# Mutating a nanobody against an HTH arsR-type domain-containing protein

This site on an HTH arsR-type domain-containing protein mixes aliphatic side chains and tyrosines with glutamines and charged residues, across helices and loops. A binder must cover the nonpolar surface without stranding polar groups away from water or a bonding partner.

Target sequence: MVDLELDSRRAIYQQIADSPGVHFRALLDELDYAKGTIQYQLRWLADEGLVEVSNDGQYTRYYPAADFDDADQAVMNALRREYSRRVIAHLIADGPLSTTALSNRLGKSQSTVSWHLSNLAESNLVTKQRDGRRVVYEVSDADRVKYLYTVYQQSFTDRVVDRILGLWEGY

Starting nanobody (VHH): QVQLQESGGGLVQAGGSLRLSCAASGSVSNILRMGWYRQAPGKQREFVAISGSRYTVSAGSVKGRFTISRDNAKNTVYLQMNSLEPEDTAVYYCNVKLIRSDYWGQGTQVTVSA

A model of the two together, with the target as the first chain:
Amino acid sequence: MVDLELDSRRAIYQQIADSPGVHFRALLDELDYAKGTIQYQLRWLADEGLVEVSNDGQYTRYYPAADFDDADQAVMNALRREYSRRVIAHLIADGPLSTTALSNRLGKSQSTVSWHLSNLAESNLVTKQRDGRRVVYEVSDADRVKYLYTVYQQSFTDRVVDRILGLWEGY
Amino acid sequence: QVQLQESGGGLVQAGGSLRLSCAASGSVSNILRMGWYRQAPGKQREFVAISGSRYTVSAGSVKGRFTISRDNAKNTVYLQMNSLEPEDTAVYYCNVKLIRSDYWGQGTQVTVSA
């Protein structure tokens, strides 16, 4: 049985549902409730199985429990990190791509790009494969990534959202 | 429990318009979002448009041609479909998302003739 009759509980859940993967500080900034109230309601929502807590190495993030499995959470977590998002965007648009090709497109060193690719591969968001003499990467489920980014685009406050969608033909 | 009543489908010539409606009744106090999906023969069901609490979003393939709107007093979502193309031919499904459950309409056929 779900009790969302409390205004604060409803508002916190609604914010998470509208912005899956939102972290605690963002909830504080977006909602007009005391820190202790938000902490208590997040614990209540998690204990009731309505919200799932996910760690992406930098932030504790909150998801509606019923809507996001581990794979979807990994996608959303990666899309909320600027350079992970940019790697994914180029791989979907023009992949498969090598580390060198991504380095050129992002204007970042190959070691920096390799670091992002390793993190994405560890989360199963990209796969590496051999194309002749070189290693290339591609997104494991490009359609799912595009769907999640499109549906929740308003939750990304990044001013490049429309440009990313334009790269992904028809989105 | 939630019941969905869909209407507005049919046959239309290319360039024409249709307006789909989906009214939700029953336990509707906790609707998080309402929207439209479609499925053409031999294809997977695909996203068309969603109306959330403070936002709307449409798939790129229909952006500028289809407009989603919602009457919260009637718990009804509409899809205004303009400049229809044969590629828009599909069964259109209303979707209503609550906290722990999704409800799907039976589907309404939209057929766009050349």
């Amino acid at each position: 049985m779900v009790d969302l009759e409390l205004d604060s509980r409803r508002a916190i859940y609604q914010q998470i549902a509208d912005s899956p993967g939102v972290h605690f500080r963002a909830l504080l900034d977006e909602l007009d409730y005391a820190k202790g109230t938000i902490q208590y309601q997040l614990r209540w929502l998690a204990d009731e199985g309505l919200v799932e807590v996910s760690n992406d190495g930098q932030y504790t993030r909150y998801y509606p429990a019923a809507d996001f499995d581990d794979a979807d959470q990994a996608v959303m977590n990666a899309l909320r990190r600027e350079y992970s998002r940019r790697v994914i965007a180029h791989l979907i648009a023009d992949g498969p791509l090598s580390t060198t090709a991504l380095s050129n497109r992002l204007g970042k060193s190959q070691s920096t790009v390799s670091w992002h690719l390793s993190n994405l591969a560890e989360s199963n968001l990209v796969t590496k494969q051999r194309d002749g003499r070189r290693v290339v990467y591609e997104v494991s489920d490009a359609d799912r990534v595009k769907y999640l980014y499109t549906v929740y685009q308003q939750s990304f406050t990044d001013r490049v959202v429309d440009r990313i969608l334009g790269l992904w033909e028809g989105y | 429990q939630v019941q969905l009543q869909e209407s507005g489908g049919g046959l239309v010539q290319a360039g024409g318009s249709l307006r789909l409606s989906c009214a939700a009744s029953g336990s509707v106090s906790n609707i998080l979002r309402m929207g439209w999906y479609r499925q053409a023969p031999g294809k997977q069901r695909e996203f068309v448009a969603i109306s959330g609490s403070r936002y709307t979003v449409s798939a790129g393939s229909v952006k500028g041609r289809f407009t989603i709107s919602r009457d919260n007093a009637k718990n009804t979502v509409y899809l205004q479909m303009n400049s229809l193309e044969p590629e828009d031919t599909a069964v259109y499904y209303c979707n209503v998302k609550l906290i722990r459950s999704d409800y799907w309409g039976q589907g309404t056929q939209v057929t766009v003739s050349a």

Numbering is sequential along each chain and follows no antibody scheme. Each mutant is built from and compared with the incumbent, the best design so far. All structures and outcomes are computed predictions, untested by experiment.

## S29K

Binder S29, in CDR1, has no stable contact with the target. When S29K is introduced, predicted binding improves, and the mutant becomes the incumbent. The lysine also lacks a stable partner, and a backbone hydrogen bond between binder G60 and target G170 disappears, so the contacts do not explain the gain.

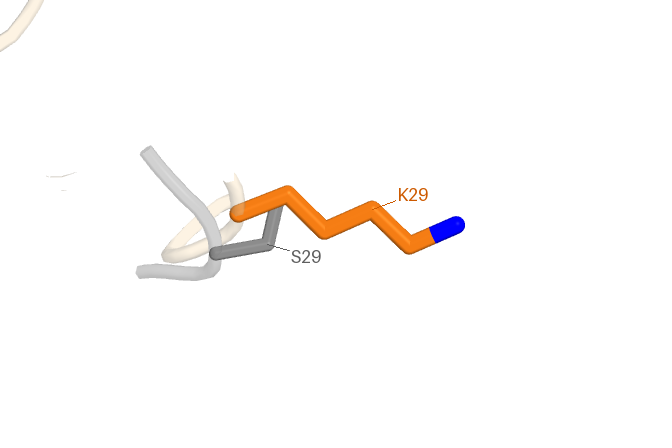
S29K, with the old side chain gray and the new one orange; target residues, blue in other close-ups, are too distant to appear. These views use one predicted model apiece and draw its polar contacts as dashes; the text follows the consensus of the predictions, so the two can differ.

## S53G+R100K

In CDR2, S53 rests against target Q14 and hydrogen-bonds to D18; in CDR3, R100 touches target L50 and bonds to the E48 backbone. The double mutant has higher predicted affinity, and both mutations carry forward.

G53 bonds to target D18 through its backbone, and K100 retains the L50 contact. Binder R54 loses a hydrogen bond to target Q15, but CDR1 engages the target's N-terminus: binder S27 meets M1, K29 forms a salt bridge with D3, and N30 bonds to the V2 backbone. These contacts may account for the gain, which cannot be assigned to either mutation alone.

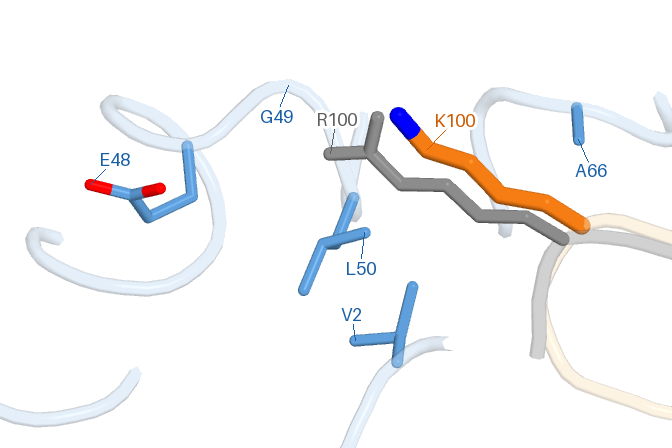
R100K with target V2, E48, G49, L50 and A66.

## I50E

I50, in CDR2, lies against target V151. The I50E change seems to hurt predicted binding severely. The mutant cannot be placed reliably on the target, leaving its contacts unknown. Burying a carboxylate against valine probably costs hydration and earns little back.

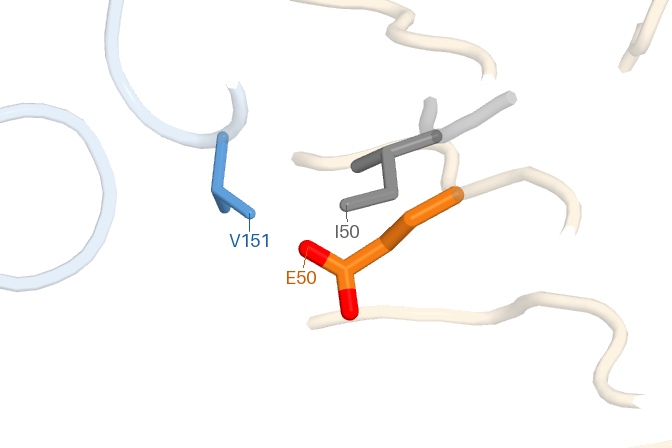
I50E beside target V151.

## N30K

N30, in CDR1, hydrogen-bonds to target R10 and the V2 backbone. If N30K is engineered in, the target is expected to find the binder a far looser partner. No dependable binding geometry emerges. Lysine likely fails to reproduce the short amide's bonds while bringing positive charge toward target R10.

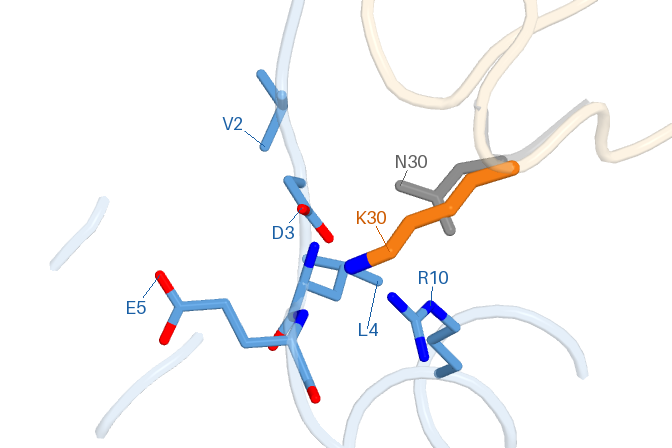
N30K overlaid on the incumbent's pose, with target V2, D3, L4, E5 and R10.

## R33M

R33, in CDR1, forms a hydrogen bond with target Y152. When R33M is introduced, modelled binding declines sharply and the binder's placement becomes uncertain. Methionine keeps much of arginine's length but cannot donate a side-chain hydrogen bond, suggesting that the polar tip matters.

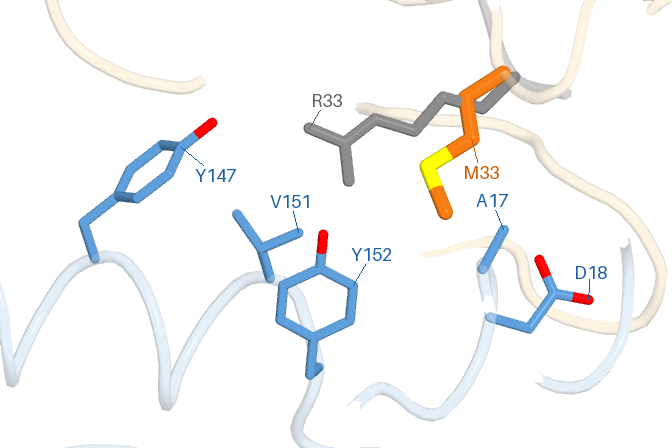
R33M overlaid on the incumbent's pose, with target A17, D18, Y147, V151 and Y152.

## K29N+I99V

Binder K29 touches target M1 and pairs with D3, while I99, in CDR3, nestles against target V2, L4 and Y13. This mutant's predicted affinity is greatly decreased, with no trustworthy arrangement of the complex. Valine may underfill the nonpolar patch, and asparagine cannot form a salt bridge, but the effects are not separable.

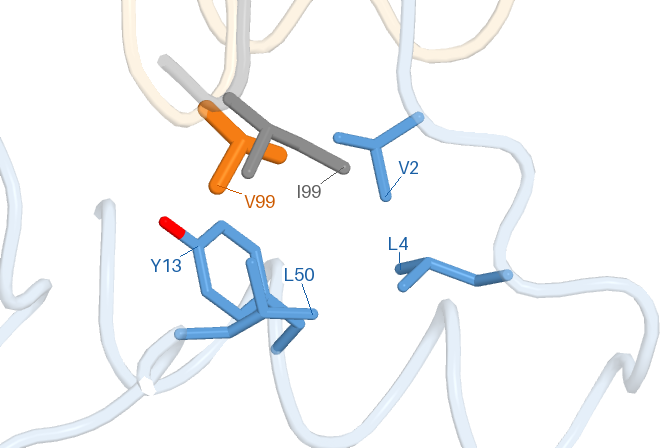
I99V overlaid on the incumbent's pose, with target V2, L4, Y13 and L50.

## N30Y

Tyrosine replaces the binder asparagine that links target R10 and the V2 backbone. The change appears to do major harm to predicted binding, and the new contacts are unresolved. As with lysine, a larger side chain probably cannot meet the bonding geometry available to asparagine.

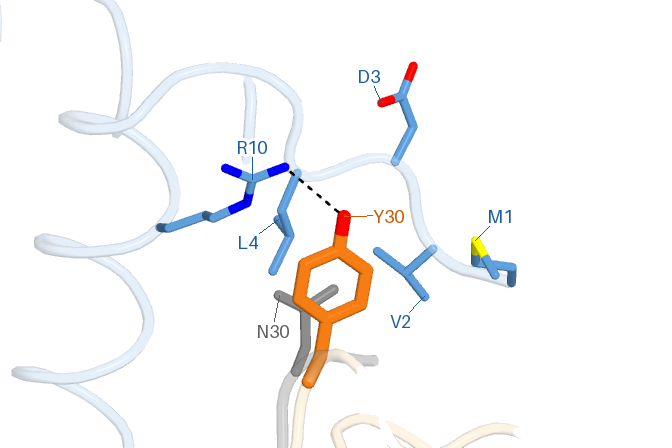
N30Y with target M1, V2, D3, L4 and R10.

## L32E+Y55K

L32, in CDR1, contacts target Y13 and A17, and its backbone bonds to Q14. Y55, in CDR2, lies against target D18 and Q154. With both mutations engineered in, the binder is predicted to be a much looser partner, without a well-defined position. Exchanging leucine and an aromatic ring for charged groups may disrupt packing at either site or both.

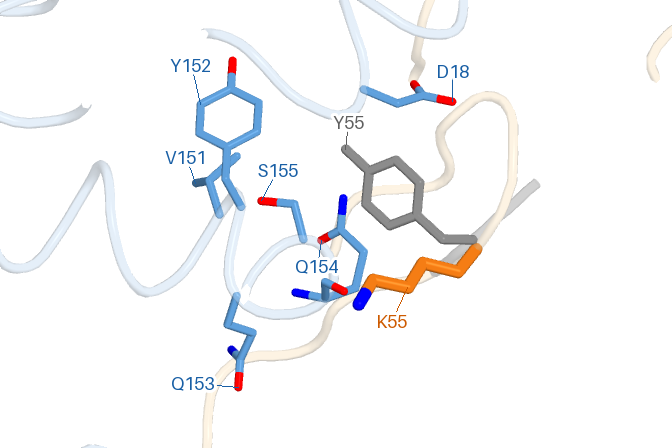
Y55K overlaid on the incumbent's pose, with target D18 and V151 through S155.

## K29M+L32F

Binder K29 engages target M1 and D3, and the L32 side chain meets target Y13 and A17. When K29M+L32F is introduced, computed binding falls steeply, and the complex is too uncertain to interpret. Phenylalanine may crowd the target helix, although methionine also removes a charge, so the cause remains open.

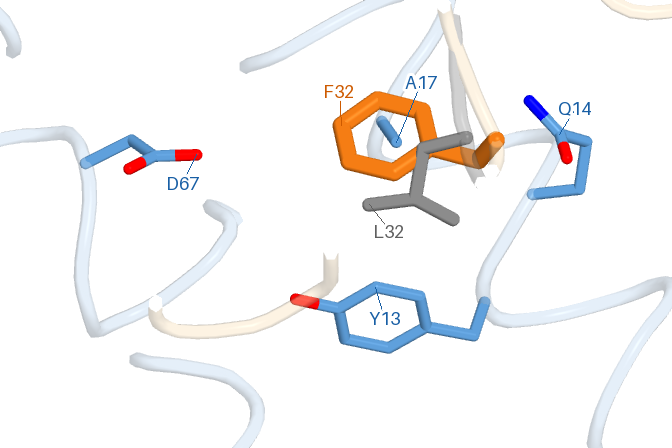
L32F overlaid on the incumbent's pose, with target Y13, Q14, A17 and D67.

## I99M

Binder I99 covers the patch formed by target V2, L4 and Y13. The I99M mutant has far lower predicted affinity and no reliable placement. Both residues are nonpolar, so the patch seems to require a particular shape, which flexible, unbranched methionine may not supply.

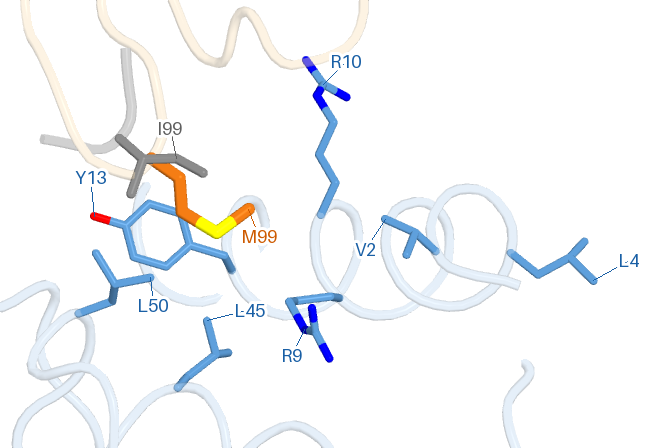
I99M with target residues including V2, L4, Y13 and L50.

## G53S+Y55G

Binder G53 bonds to target D18 through its backbone, while Y55 leans on target D18 and Q154. Restoring serine and removing the ring seems to hurt predicted binding badly. The new contacts cannot be established. Lost aromatic packing is a plausible cause, since earlier incumbents accommodate S53, but this pair does not isolate it.

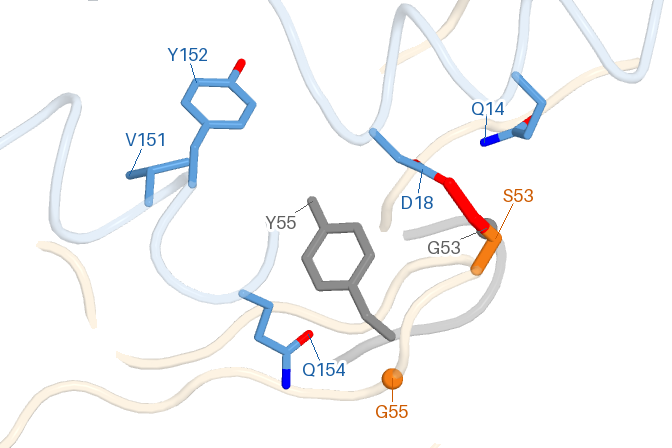
G53S+Y55G with target Q14, D18, V151, Y152 and Q154.

## Y55G

This mutation alone removes the binder ring lying against target D18 and Q154. If it is engineered in, the target is expected to find a far weaker partner. Placement is again uncertain. Y55G thus suffices for a large loss, probably through missing packing or a more flexible CDR2.

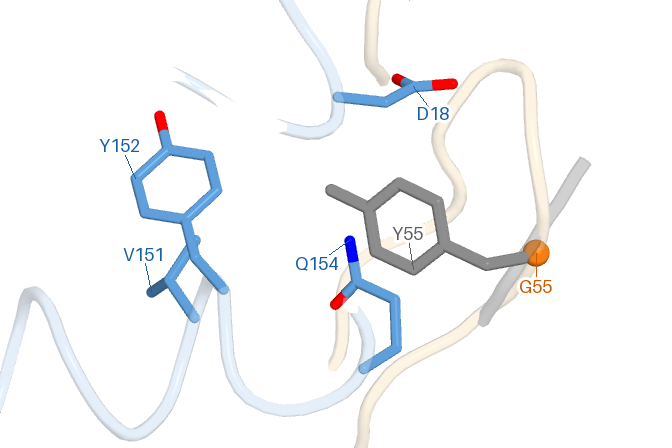
Y55G overlaid on the incumbent's pose, with target D18, V151, Y152 and Q154.

## S27A+R33K

In CDR1, S27 touches target M1 and R33 bonds to target Y152. When S27A+R33K is introduced, predicted binding drops heavily, leaving no credible bound structure. Together with R33M, this suggests that neither chain length nor positive charge replaces arginine's guanidinium group, though S27A may contribute.

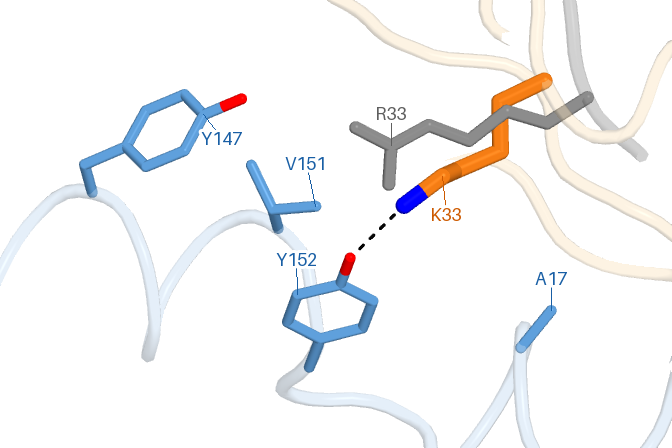
R33K with target A17, Y147, V151 and Y152.

## I31Y+I99W

I31, in CDR1, only grazes target Q14, whereas binder I99 sits against V2, L4 and Y13. The doubly aromatic mutant has much lower computed affinity, and its contacts are undetermined. Tryptophan may overfill the patch, consistent with the shape preference suggested by valine and methionine, but I31Y could share responsibility.

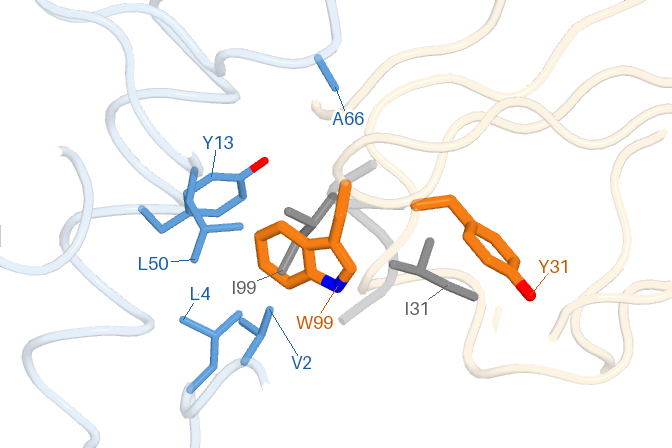
I31Y+I99W with target V2, L4, Y13, L50 and A66.

## K29W

Binder K29 contacts target M1 and forms a salt bridge with D3. The K29W change seems to hurt predicted binding, though less drastically than the preceding mutations. Tryptophan merely brushes target R10. Binder S27 loses target M1, and binder N30 and I99 lose V2, suggesting that the bulky ring displaces the target's N-terminus.

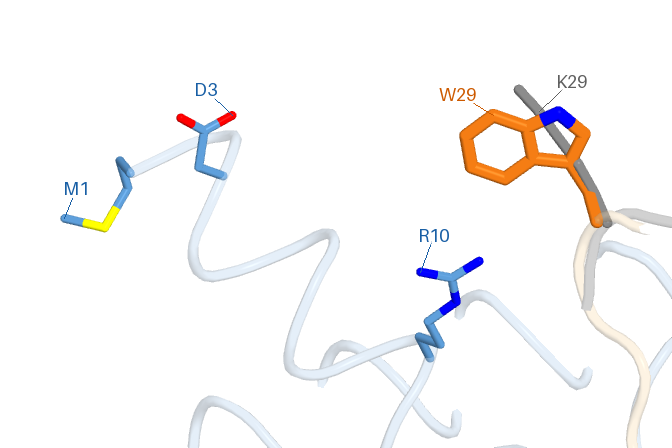
K29W with target M1, D3 and R10.

## K29S

The original serine replaces the binder lysine that engages target M1 and D3. With this reversion engineered in, the binder is predicted to be an essentially unchanged partner, and the incumbent keeps K29. Serine makes no lasting target contact, so the salt bridge appears dispensable here. Lysine's earlier advantage may depend on the surrounding sequence.

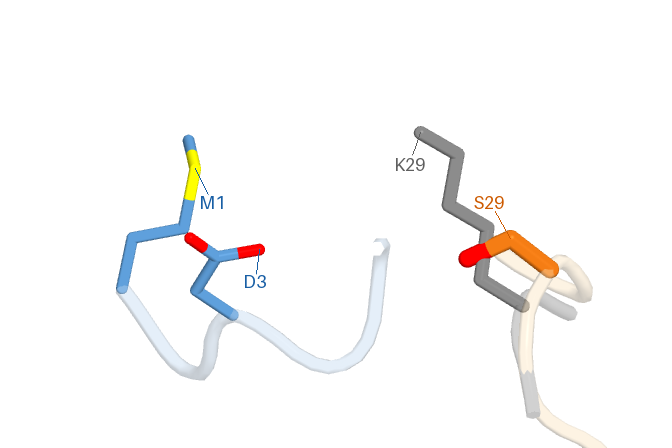
K29S with target M1 and D3.

## L32V

Binder L32 touches target Y13 and A17 and bonds to Q14 through its backbone. When L32V is introduced, predicted binding improves, and the mutant becomes the incumbent. Valine keeps the backbone bond but gives up the side-chain packing. A compact, β-branched residue may let CDR1 settle more comfortably, although the contacts alone do not explain the gain.

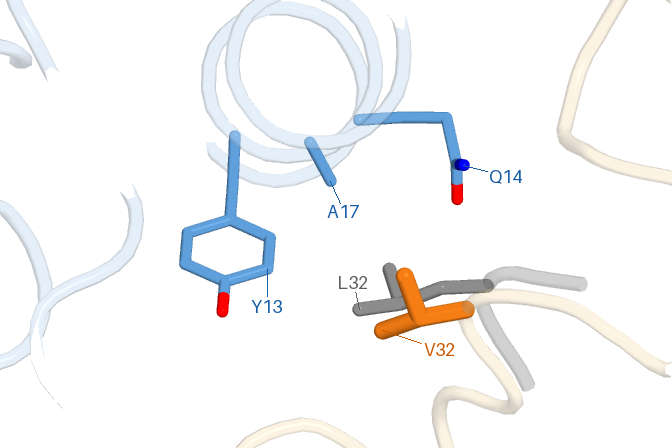
L32V with target Y13, Q14 and A17.

## S29K+L32V+S53G+R100K

The best design overall carries these four mutations. Its predicted binding is far better than that of the starting nanobody, and its interface is modelled with moderate confidence.

Final sequence: QVQLQESGGGLVQAGGSLRLSCAASGSVKNIVRMGWYRQAPGKQREFVAISGGRYTVSAGSVKGRFTISRDNAKNTVYLQMNSLEPEDTAVYYCNVKLIKSDYWGQGTQVTVSA

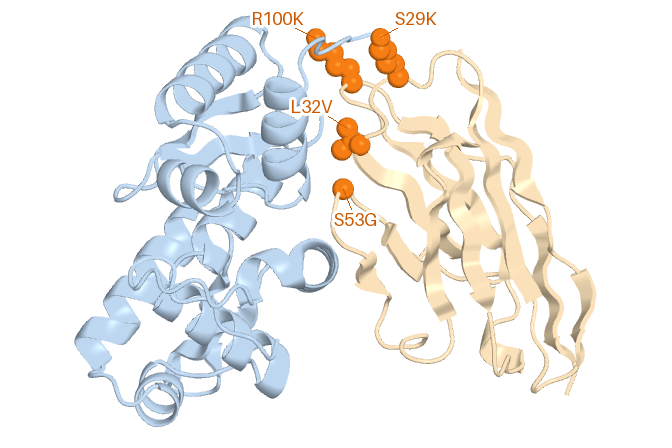
The final complex, with the target pale blue, the binder pale orange and side chains that differ from the start as orange spheres.

## What this target wants from a binder

The predictions favor closely fitted nonpolar contacts alongside specific hydrogen bonds. Single mutations point to binder I99 against target V2, L4 and Y13, I50 against target V151, and the Y55 ring against target D18 and Q154. They also favor a short amide at binder position 30, for target R10 and the V2 backbone, and arginine at 33, which bonds to target Y147 and Y152 in the final model. Binder Y37, F47 and V57 contact the target's Y147–Q153 stretch, and K97 pairs with target D67, but no mutant probes them.

Compact valine is preferred at binder position 32, G53 and K100 are favored as a pair, and position 29 accepts lysine or serine. The predictions argue against a carboxylate at 50, larger residues at 30, tryptophan at 29, removing the ring at 55, and even seemingly conservative replacements for R33 or I99.